# Antibody Fv edits against a Eubacteriales PARP-type domain-containing protein

Target sequence: MQDCRKCGLAVSDAAEPQQIRCYASGRLIPPADQLHRWQCLYYMEPVVEDGNVLTAEQLYLIKQAELDAQK

Starting Fv: VH: EVKLVESGGGLVQPGGSLKLSCAASGITFSKRWMSWVRQTPEKRLEWVAYISDDGSSTYYPDTVKGRFTISRDNAKNSLYLQMSSLRSEDTAMYYCARVYYITSVIIGMSVWGAGTTVTVSS VL: DIQMTQSPSSLSASLGGKVTITCKASQDVSYQFAWYQHKPGKGPRLLIQYLLGSSPDIPSRFTGSGSGRDYSFSISNLEPEDIAIYYCLQTRSGATFGGGTQLEIK

Here is the predicted structure of the unmutated complex.
Amino acid sequence: MQDCRKCGLAVSDAAEPQQIRCYASGRLIPPADQLHRWQCLYYMEPVVEDGNVLTAEQLYLIKQAELDAQK
Amino acid sequence: EVKLVESGGGLVQPGGSLKLSCAASGITFSKRWMSWVRQTPEKRLEWVAYISDDGSSTYYPDTVKGRFTISRDNAKNSLYLQMSSLRSEDTAMYYCARVYYITSVIIGMSVWGAGTTVTVSS
Amino acid sequence: DIQMTQSPSSLSASLGGKVTITCKASQDVSYQFAWYQHKPGKGPRLLIQYLLGSSPDIPSRFTGSGSGRDYSFSISNLEPEDIAIYYCLQTRSGATFGGGTQLEIK
Repeated sequence: MQDCRKCGLAVSDAAEPQQIRCYASGRLIPPADQLHRWQCLYYMEPVVEDGNVLTAEQLYLIKQAELDAQK
Repeated sequence: EVKLVESGGGLVQPGGSLKLSCAASGITFSKRWMSWVRQTPEKRLEWVAYISDDGSSTYYPDTVKGRFTISRDNAKNSLYLQMSSLRSEDTAMYYCARVYYITSVIIGMSVWGAGTTVTVSS
Repeated sequence: DIQMTQSPSSLSASLGGKVTITCKASQDVSYQFAWYQHKPGKGPRLLIQYLLGSSPDIPSRFTGSGSGRDYSFSISNLEPEDIAIYYCLQTRSGATFGGGTQLEIK
């Protein structure tokens, strides 16, 4: 089980904090789909480096570099 | 504050050996990949070695492979470079650097020491 | 092996001016790419890393652009402290530095 609420690529709007947008897909993820059994290729735990939480954009670019290296 | 201090440089004859050290402070050393990089007299920067955080993986360019060995002692917060079969082209300023490594991606070298000089000359 | 072609090898510019340095990689490096400043007696200083951006203590007059194989780096509002050698770096495969660019200020 993966939980989009715990993914480092999850982005929420301050105006609608219950709404989660996936930075990788750009899609709003309904609450019913946030906890799921399928394995998301882009799922990442948040990363903290030198006391700084990496942004969804930074993690996306890092994940893209990782996936490109596997080609 | 992260601080890296290299030592062990000096004059060596061709074919000789030398061991460099790098003392680290201000980081969780055992959680960081590390690197050696050198600057030649012609002012070129050349990567020399990577070592993983637990020391289980090491990587070298062909120019030094088989002659140089990177190692670490996490209990002493220390990084080492054992150099053997030294040649005149190994003359350089040697730097250690902290490597950002995230989810199998080498991001780059973030913090460097001030270097130690190695001169290989007859 | 990934080769890095950095241009130009040297620059001379006036205070307050702008310079641009380029690097071309022989292969796509997927933003595993950085720019460094190196001054005598010190270790190289990371200016820009394309996956993480610049640290807060790096002046905003240092900027980078590019993707894939082609990367550029600019310094605007040149100051005397900018006299240094500048290097690009790829870390996609091992590590390869560009040949360096010596910046002089008239």

The site comprises a helical stretch of the target (Gln58, Leu61, Ile62, Gln64, Ala65, Glu66, Asp68, Ala69) and nearby loop residues (Met44, Val47, Glu49, Asp50, Leu54). Antibody residues are labelled VH or VL and numbered sequentially along each chain; unlabelled residues are the target's. All structures and binding effects here are computed predictions, not laboratory measurements.

## 1. VH p.Arg32Lys/p.Val105Pro

This pair underperforms the starting design in silico. Originally, VH Arg32 in CDR-H1 forms salt bridges with Glu49 and Asp50, while VH Val105 in CDR-H3 rests against Ile62, Ala65 and Glu66. Lysine keeps the charge, but proline may distort the loop. The variant cannot be placed reliably, so its contacts are unknown.

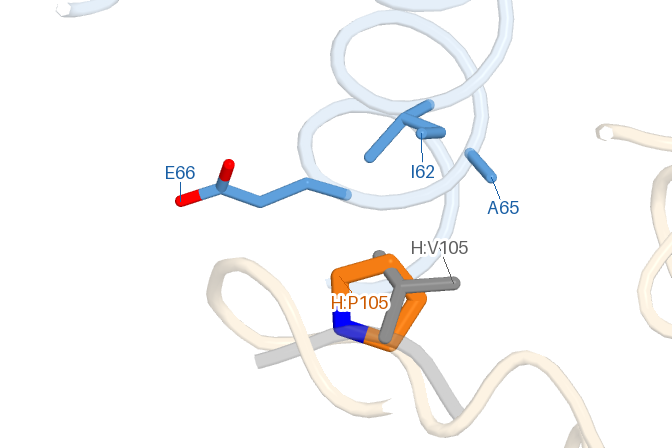
VH p.Val105Pro beside Ile62, Ala65 and Glu66, with the old side chain gray, the new one orange and target residues blue. The close-ups each come from a single predicted structure, whose polar contacts are dashed; the text goes by what most predictions agree on, which may be fewer bonds.

## 2. VH p.Ser104Asp / VL p.Ser30Ala

These edits are predicted to diminish binding. Both remove hydrogen-bonding hydroxyls: VH Ser104 pairs with Glu66, and VL Ser30 in CDR-L1 with Asp68. No dependable pose emerges, though an aspartate beside Glu66 plausibly causes repulsion.

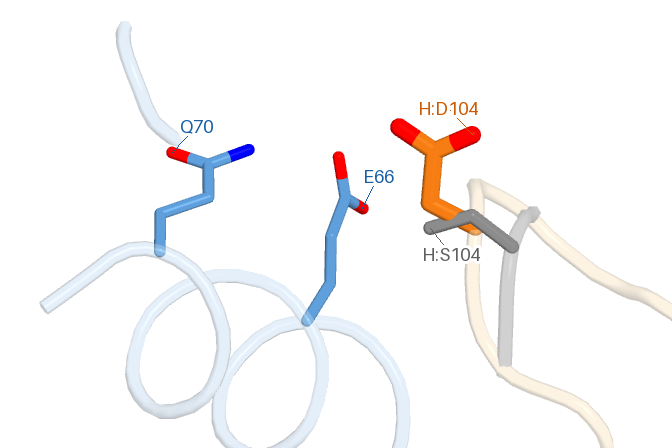
VH p.Ser104Asp near Glu66 and Gln70.

## 3. VL p.Leu51Ile/p.Arg92Leu

The variant performs on a par with the starting design in silico and is not kept. VL Ile51 in CDR-L2 retains leucine's packing on Leu61 and Ile62 and adds Gln58. In CDR-L3, VL Leu92 gives up arginine's contacts with Ala65, Asp68 and Ala69. Gains, including a VH Arg98 salt bridge to Glu49, may offset the losses.

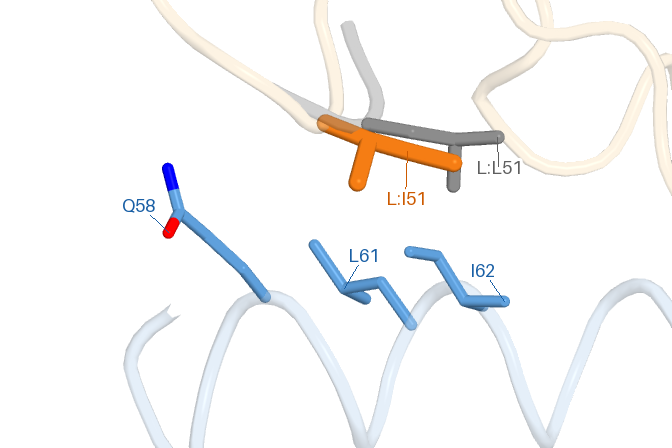
VL p.Leu51Ile with Gln58, Leu61 and Ile62.

## 4. VH p.Thr103Arg / VL p.Leu52Arg

Introducing two arginines is predicted to diminish binding. VH Thr103 normally hydrogen-bonds to Glu66, while VL Leu52 lies against Leu54 and makes a backbone hydrogen bond with Gln58. The new pose is uncertain, but a long, charged side chain may suit the nonpolar Leu54 contact poorly.

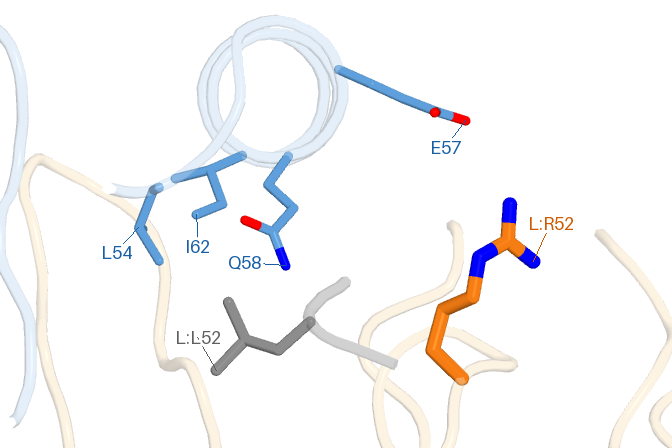
VL p.Leu52Arg, overlaid on the earlier design's pose, near Leu54, Glu57, Gln58 and Ile62.

## 5. VH p.Arg32Tyr / VL p.Arg92Leu

This combination underperforms in silico. It removes arginines facing both the Glu49–Asp50 loop and Asp68, leaving no trustworthy pose. Because the VL edit is tolerated in round 3, suspicion falls on the tyrosine or on the combined loss of charge.

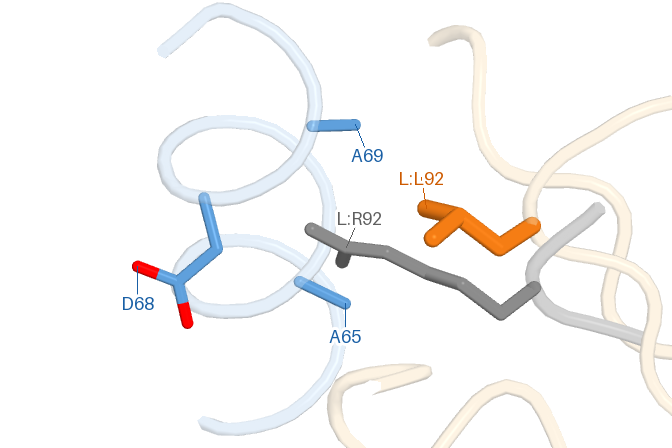
VL p.Arg92Leu near Ala65, Asp68 and Ala69.

## 6. VH p.Arg98Met/p.Ile102Pro

Predicted binding diminishes sharply with these CDR-H3 edits. Methionine cannot reproduce the VH Arg98 salt bridge to Asp50, and proline replaces the branched side chain covering Val47 and Ile62. Either could be responsible, and the binding mode is unresolved.

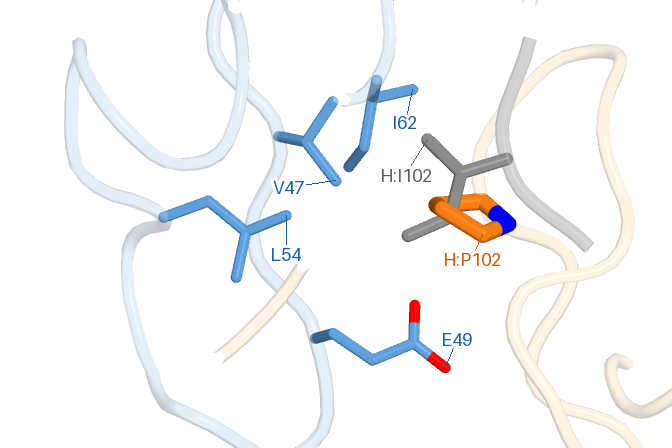
VH p.Ile102Pro among Val47, Glu49, Leu54 and Ile62.

## 7. VH p.Arg32Asn/p.Thr103His

Predicted binding is essentially unchanged, so the starting design remains the running best. VH Asn32 makes no lasting contact, and VH His103 trades the Glu66 hydrogen bond for packing on Met44. VH Ser104 also releases Glu66. VH Arg98 gains a salt bridge to Glu49, perhaps covering for the missing arginine.

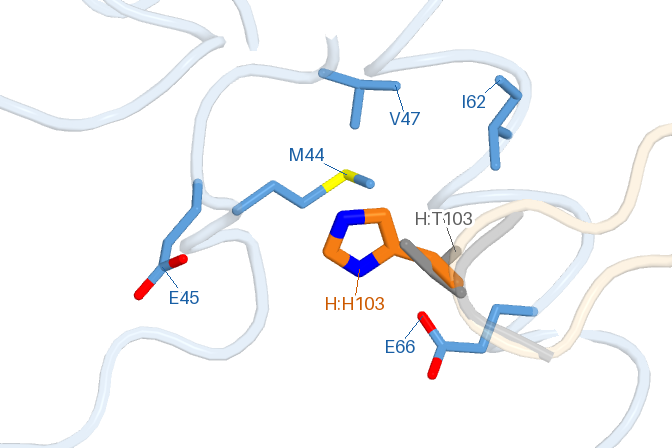
VH p.Thr103His with Met44, Glu45, Val47, Ile62 and Glu66.

## 8. VH p.Arg98Ser / VL p.Tyr50Trp

The pair underperforms in silico. Serine removes the charge that meets Asp50, while tryptophan enlarges VL Tyr50, which only grazes Leu61. Without a credible pose the cause is uncertain, although the result echoes round 6, which also removes VH Arg98.

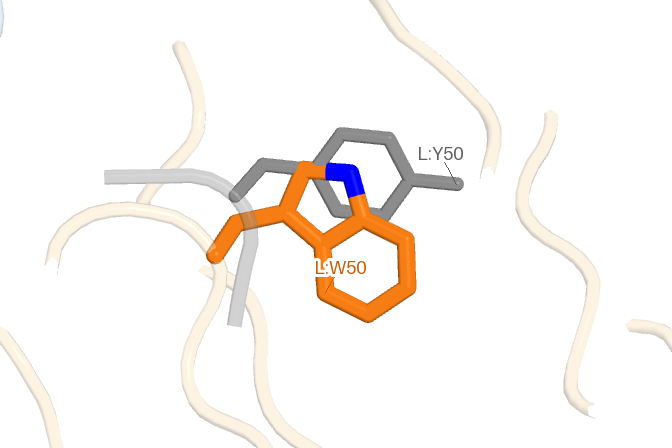
VL p.Tyr50Trp, with no target residue close enough to draw.

## 9. VH p.Thr103Gly/p.Val105Thr

Together, these edits are predicted to diminish binding. Glycine drops the Glu66 hydrogen bond and may loosen CDR-H3. Threonine resembles valine in shape but brings a hydroxyl to the nonpolar Ile62–Ala65 surface. The variant's placement is too uncertain to test either explanation.

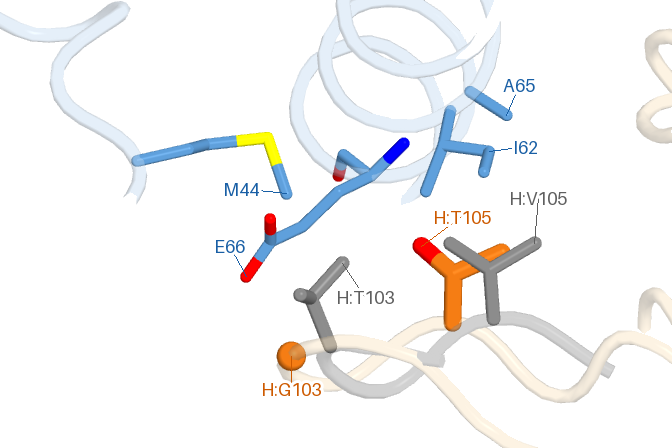
VH p.Thr103Gly/p.Val105Thr near Met44, Ile62, Ala65 and Glu66.

## 10. VL p.Ser30Met

This single edit outperforms the starting design in silico and becomes the running best. Serine touches Ala65 and hydrogen-bonds to Asp68; methionine instead lies across Gln64, Ala65 and Asp68. VL Arg92 exchanges its packing and backbone hydrogen bond at Asp68 for a salt bridge, while VH Ser104 loses its bond to Glu66. Broader helix coverage and the new charge pair probably outweigh the losses.

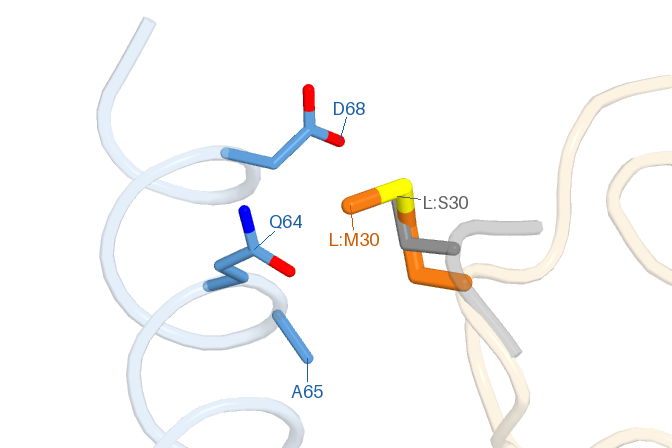
VL p.Ser30Met against Gln64, Ala65 and Asp68.

## 11. VH p.Tyr100Phe/p.Ile102Lys

The variant roughly matches the running best in silico and is set aside. VH Phe100 still packs on Glu49 but lacks the hydroxyl that bonds to Asp50. VH Lys102 keeps Val47 and exchanges Ile62 for Met44, suggesting that its hydrocarbon stem can stand in for isoleucine.

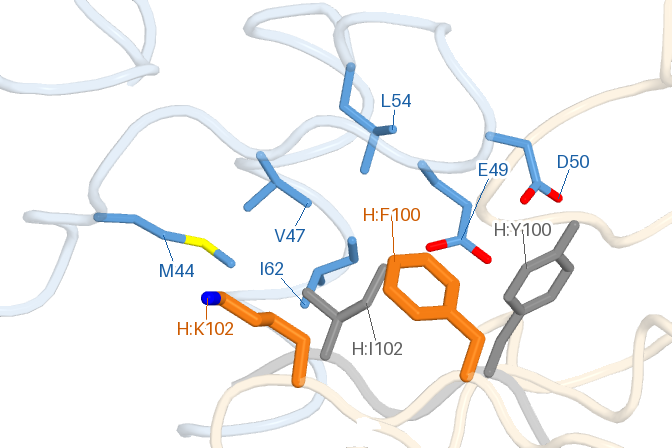
VH p.Tyr100Phe/p.Ile102Lys with Met44, Val47, Glu49, Asp50, Leu54 and Ile62.

## 12. VH p.Arg32Tyr/p.Ser104Val

These substitutions underperform the running best in silico. VH Tyr32 forms no stable contact in place of arginine's two salt bridges, and VH Arg98 loses its bridge to Asp50. VH Val104 packs on Glu66, which serine only brushes. Unlike in round 7, the acidic loop is left without a salt bridge, a likely reason for the decline.

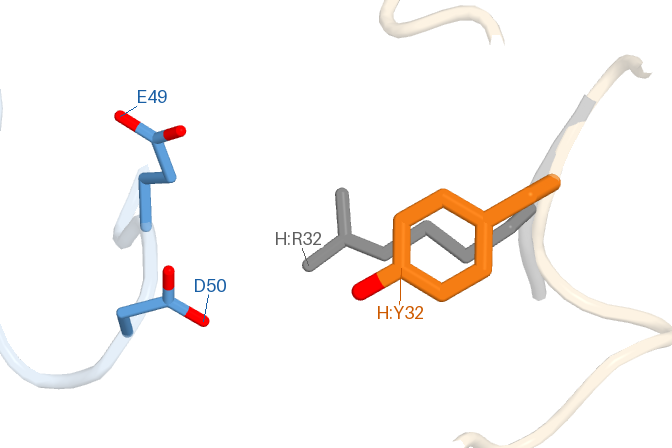
VH p.Arg32Tyr near Glu49 and Asp50.

## 13. VH p.Thr103Pro

On its own, this edit is predicted to diminish binding. In the running best, threonine packs on Met44 and hydrogen-bonds to Glu66; proline merely skims Glu66. Since round 7 tolerates losing that bond, proline's backbone constraint may be the greater problem.

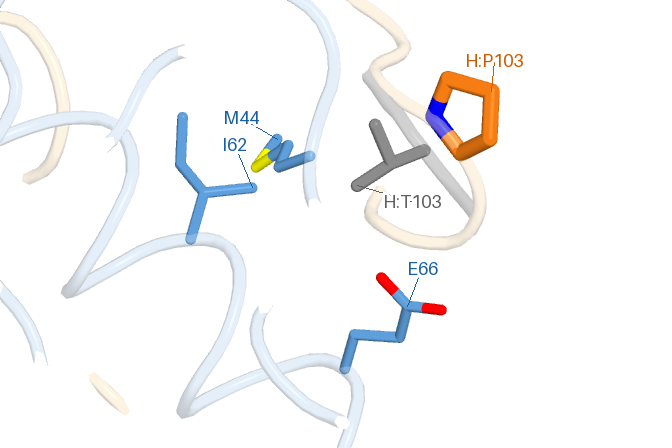
VH p.Thr103Pro near Met44, Ile62 and Glu66.

## 14. VH p.Thr103Ala / VL p.Leu51Gln

This pair is predicted to boost binding and is carried forward. VH Ala103 sheds the Glu66 hydrogen bond and only lightly touches Met44, Ile62 and Glu66. VL Gln51 preserves leucine's packing on Leu61 and Ile62 while its amide can supply the new hydrogen bond to the Leu61 backbone. That bond is a plausible contributor, but neither edit is tested alone.

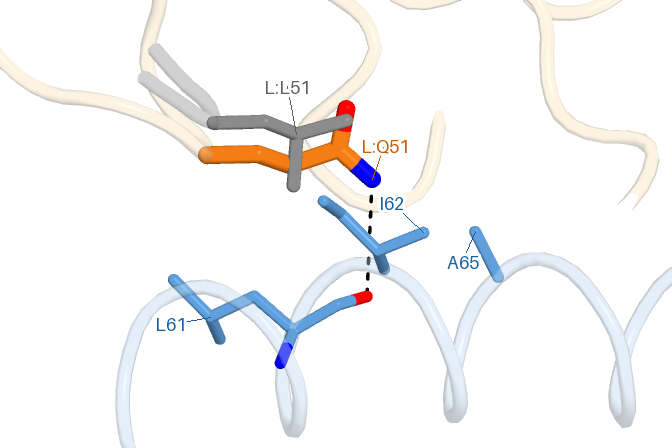
VL p.Leu51Gln with Leu61, Ile62 and Ala65.

## 15. VH p.Ile107Ala / VL p.Tyr31Lys

The variant outperforms the running best in silico and replaces it. VH Ala107 gives up isoleucine's contact with Ile62, while VL Lys31 packs on Leu61 as tyrosine does. The Glu49 salt bridge passes from VH Arg32 to VH Arg98. These contacts do not readily explain the gain, though added positive charge may suit this acidic site.

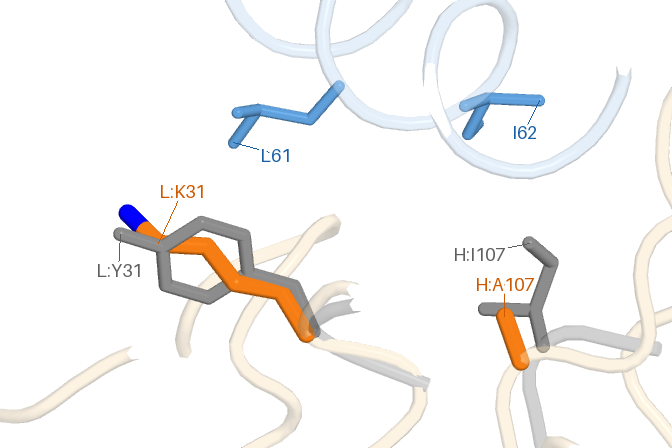
VH p.Ile107Ala and VL p.Tyr31Lys near Leu61 and Ile62.

## 16. VH p.Ser104Asp / VL p.Arg92Lys

These edits underperform by a wide margin in silico. VH Asp104 places a negative charge close to Glu66, supporting the repulsion suspected in round 2. VL Lys92 keeps the Asp68 salt bridge but loses arginine's packing on Asp68 and Ala69 and its hydrogen bond to the Ala65 backbone. VL Gln51 also loses its Leu61 bond, so several effects may combine.

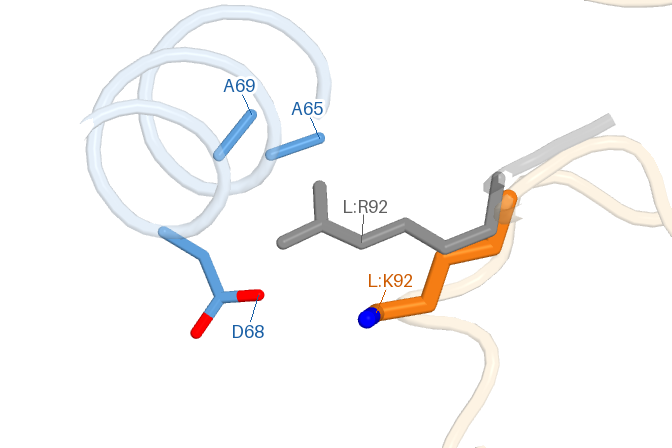
VL p.Arg92Lys beside Ala65, Asp68 and Ala69.

## 17. VH p.Val105Leu / VL p.Met30Ser

The pair is predicted to diminish binding greatly. VH Leu105 touches the same three residues as valine, while VL Ser30 regains its Asp68 hydrogen bond but loses Gln64. The VL Arg92–Asp68 salt bridge, VH Tyr100–Asp50 hydrogen bond and VL Lys31–Leu61 packing all disappear. Reversing round 10 probably contributes, and leucine's extra bulk may also shift the interface.

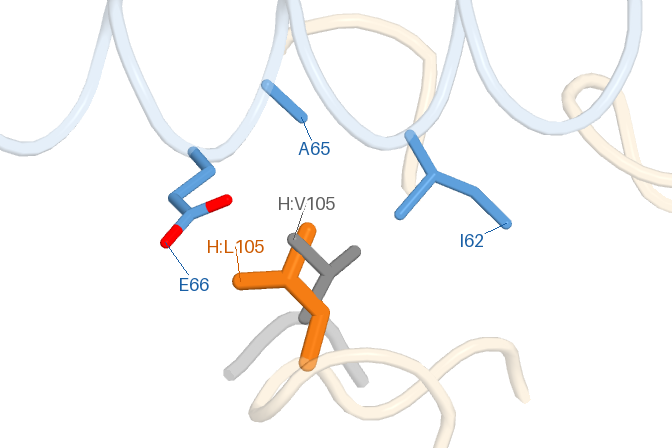
VH p.Val105Leu against Ile62, Ala65 and Glu66.

## Final design and target preferences

The overall best is the round 15 design, carrying VH p.Thr103Ala/p.Ile107Ala and VL p.Ser30Met/p.Tyr31Lys/p.Leu51Gln. It far outperforms the start in silico, although its interface is modelled with only moderate confidence.

Final Fv: VH: EVKLVESGGGLVQPGGSLKLSCAASGITFSKRWMSWVRQTPEKRLEWVAYISDDGSSTYYPDTVKGRFTISRDNAKNSLYLQMSSLRSEDTAMYYCARVYYIASVIAGMSVWGAGTTVTVSS VL: DIQMTQSPSSLSASLGGKVTITCKASQDVMKQFAWYQHKPGKGPRLLIQYQLGSSPDIPSRFTGSGSGRDYSFSISNLEPEDIAIYYCLQTRSGATFGGGTQLEIK

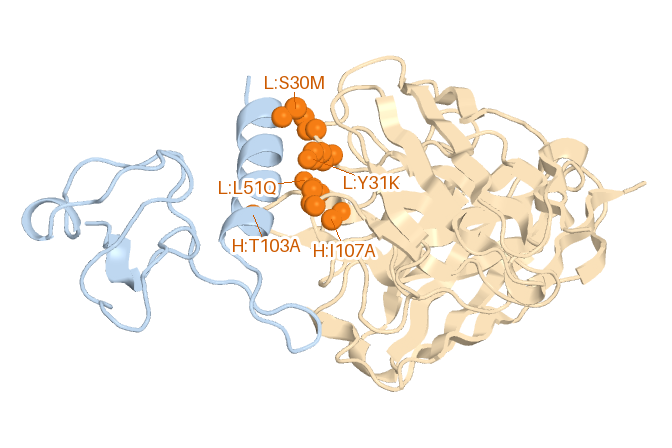
The final complex, with the target pale blue, the Fv pale orange and side chains differing from the start as orange spheres.

The predictions favor nonpolar packing along the helix, flanked by arginines that meet acidic residues. VH Val105 covers Ile62 and Ala65, VL Met30 spans Gln64 to Asp68, and VL Leu52 meets Leu54. Leu61 accepts longer polar side chains at VL 31 and 51, the latter also bonding to its backbone. At the flanks, VH Arg98 pairs with Glu49 and Asp50, and VL Arg92 with Asp68. VH Tyr100 and Ile102 cover Glu49 and Val47, with some tolerance for substitution, while alanine suffices at VH 103 and 107.

The predictions disfavor proline at the tested CDR-H3 positions, an acidic residue beside Glu66, and leaving Glu49 and Asp50 without a positive partner. Every variant replacing VH Arg98 or Val105 also underperforms in silico. Most of this evidence comes from paired edits; the isolated results favor methionine over serine at VL 30 and threonine over proline at VH 103.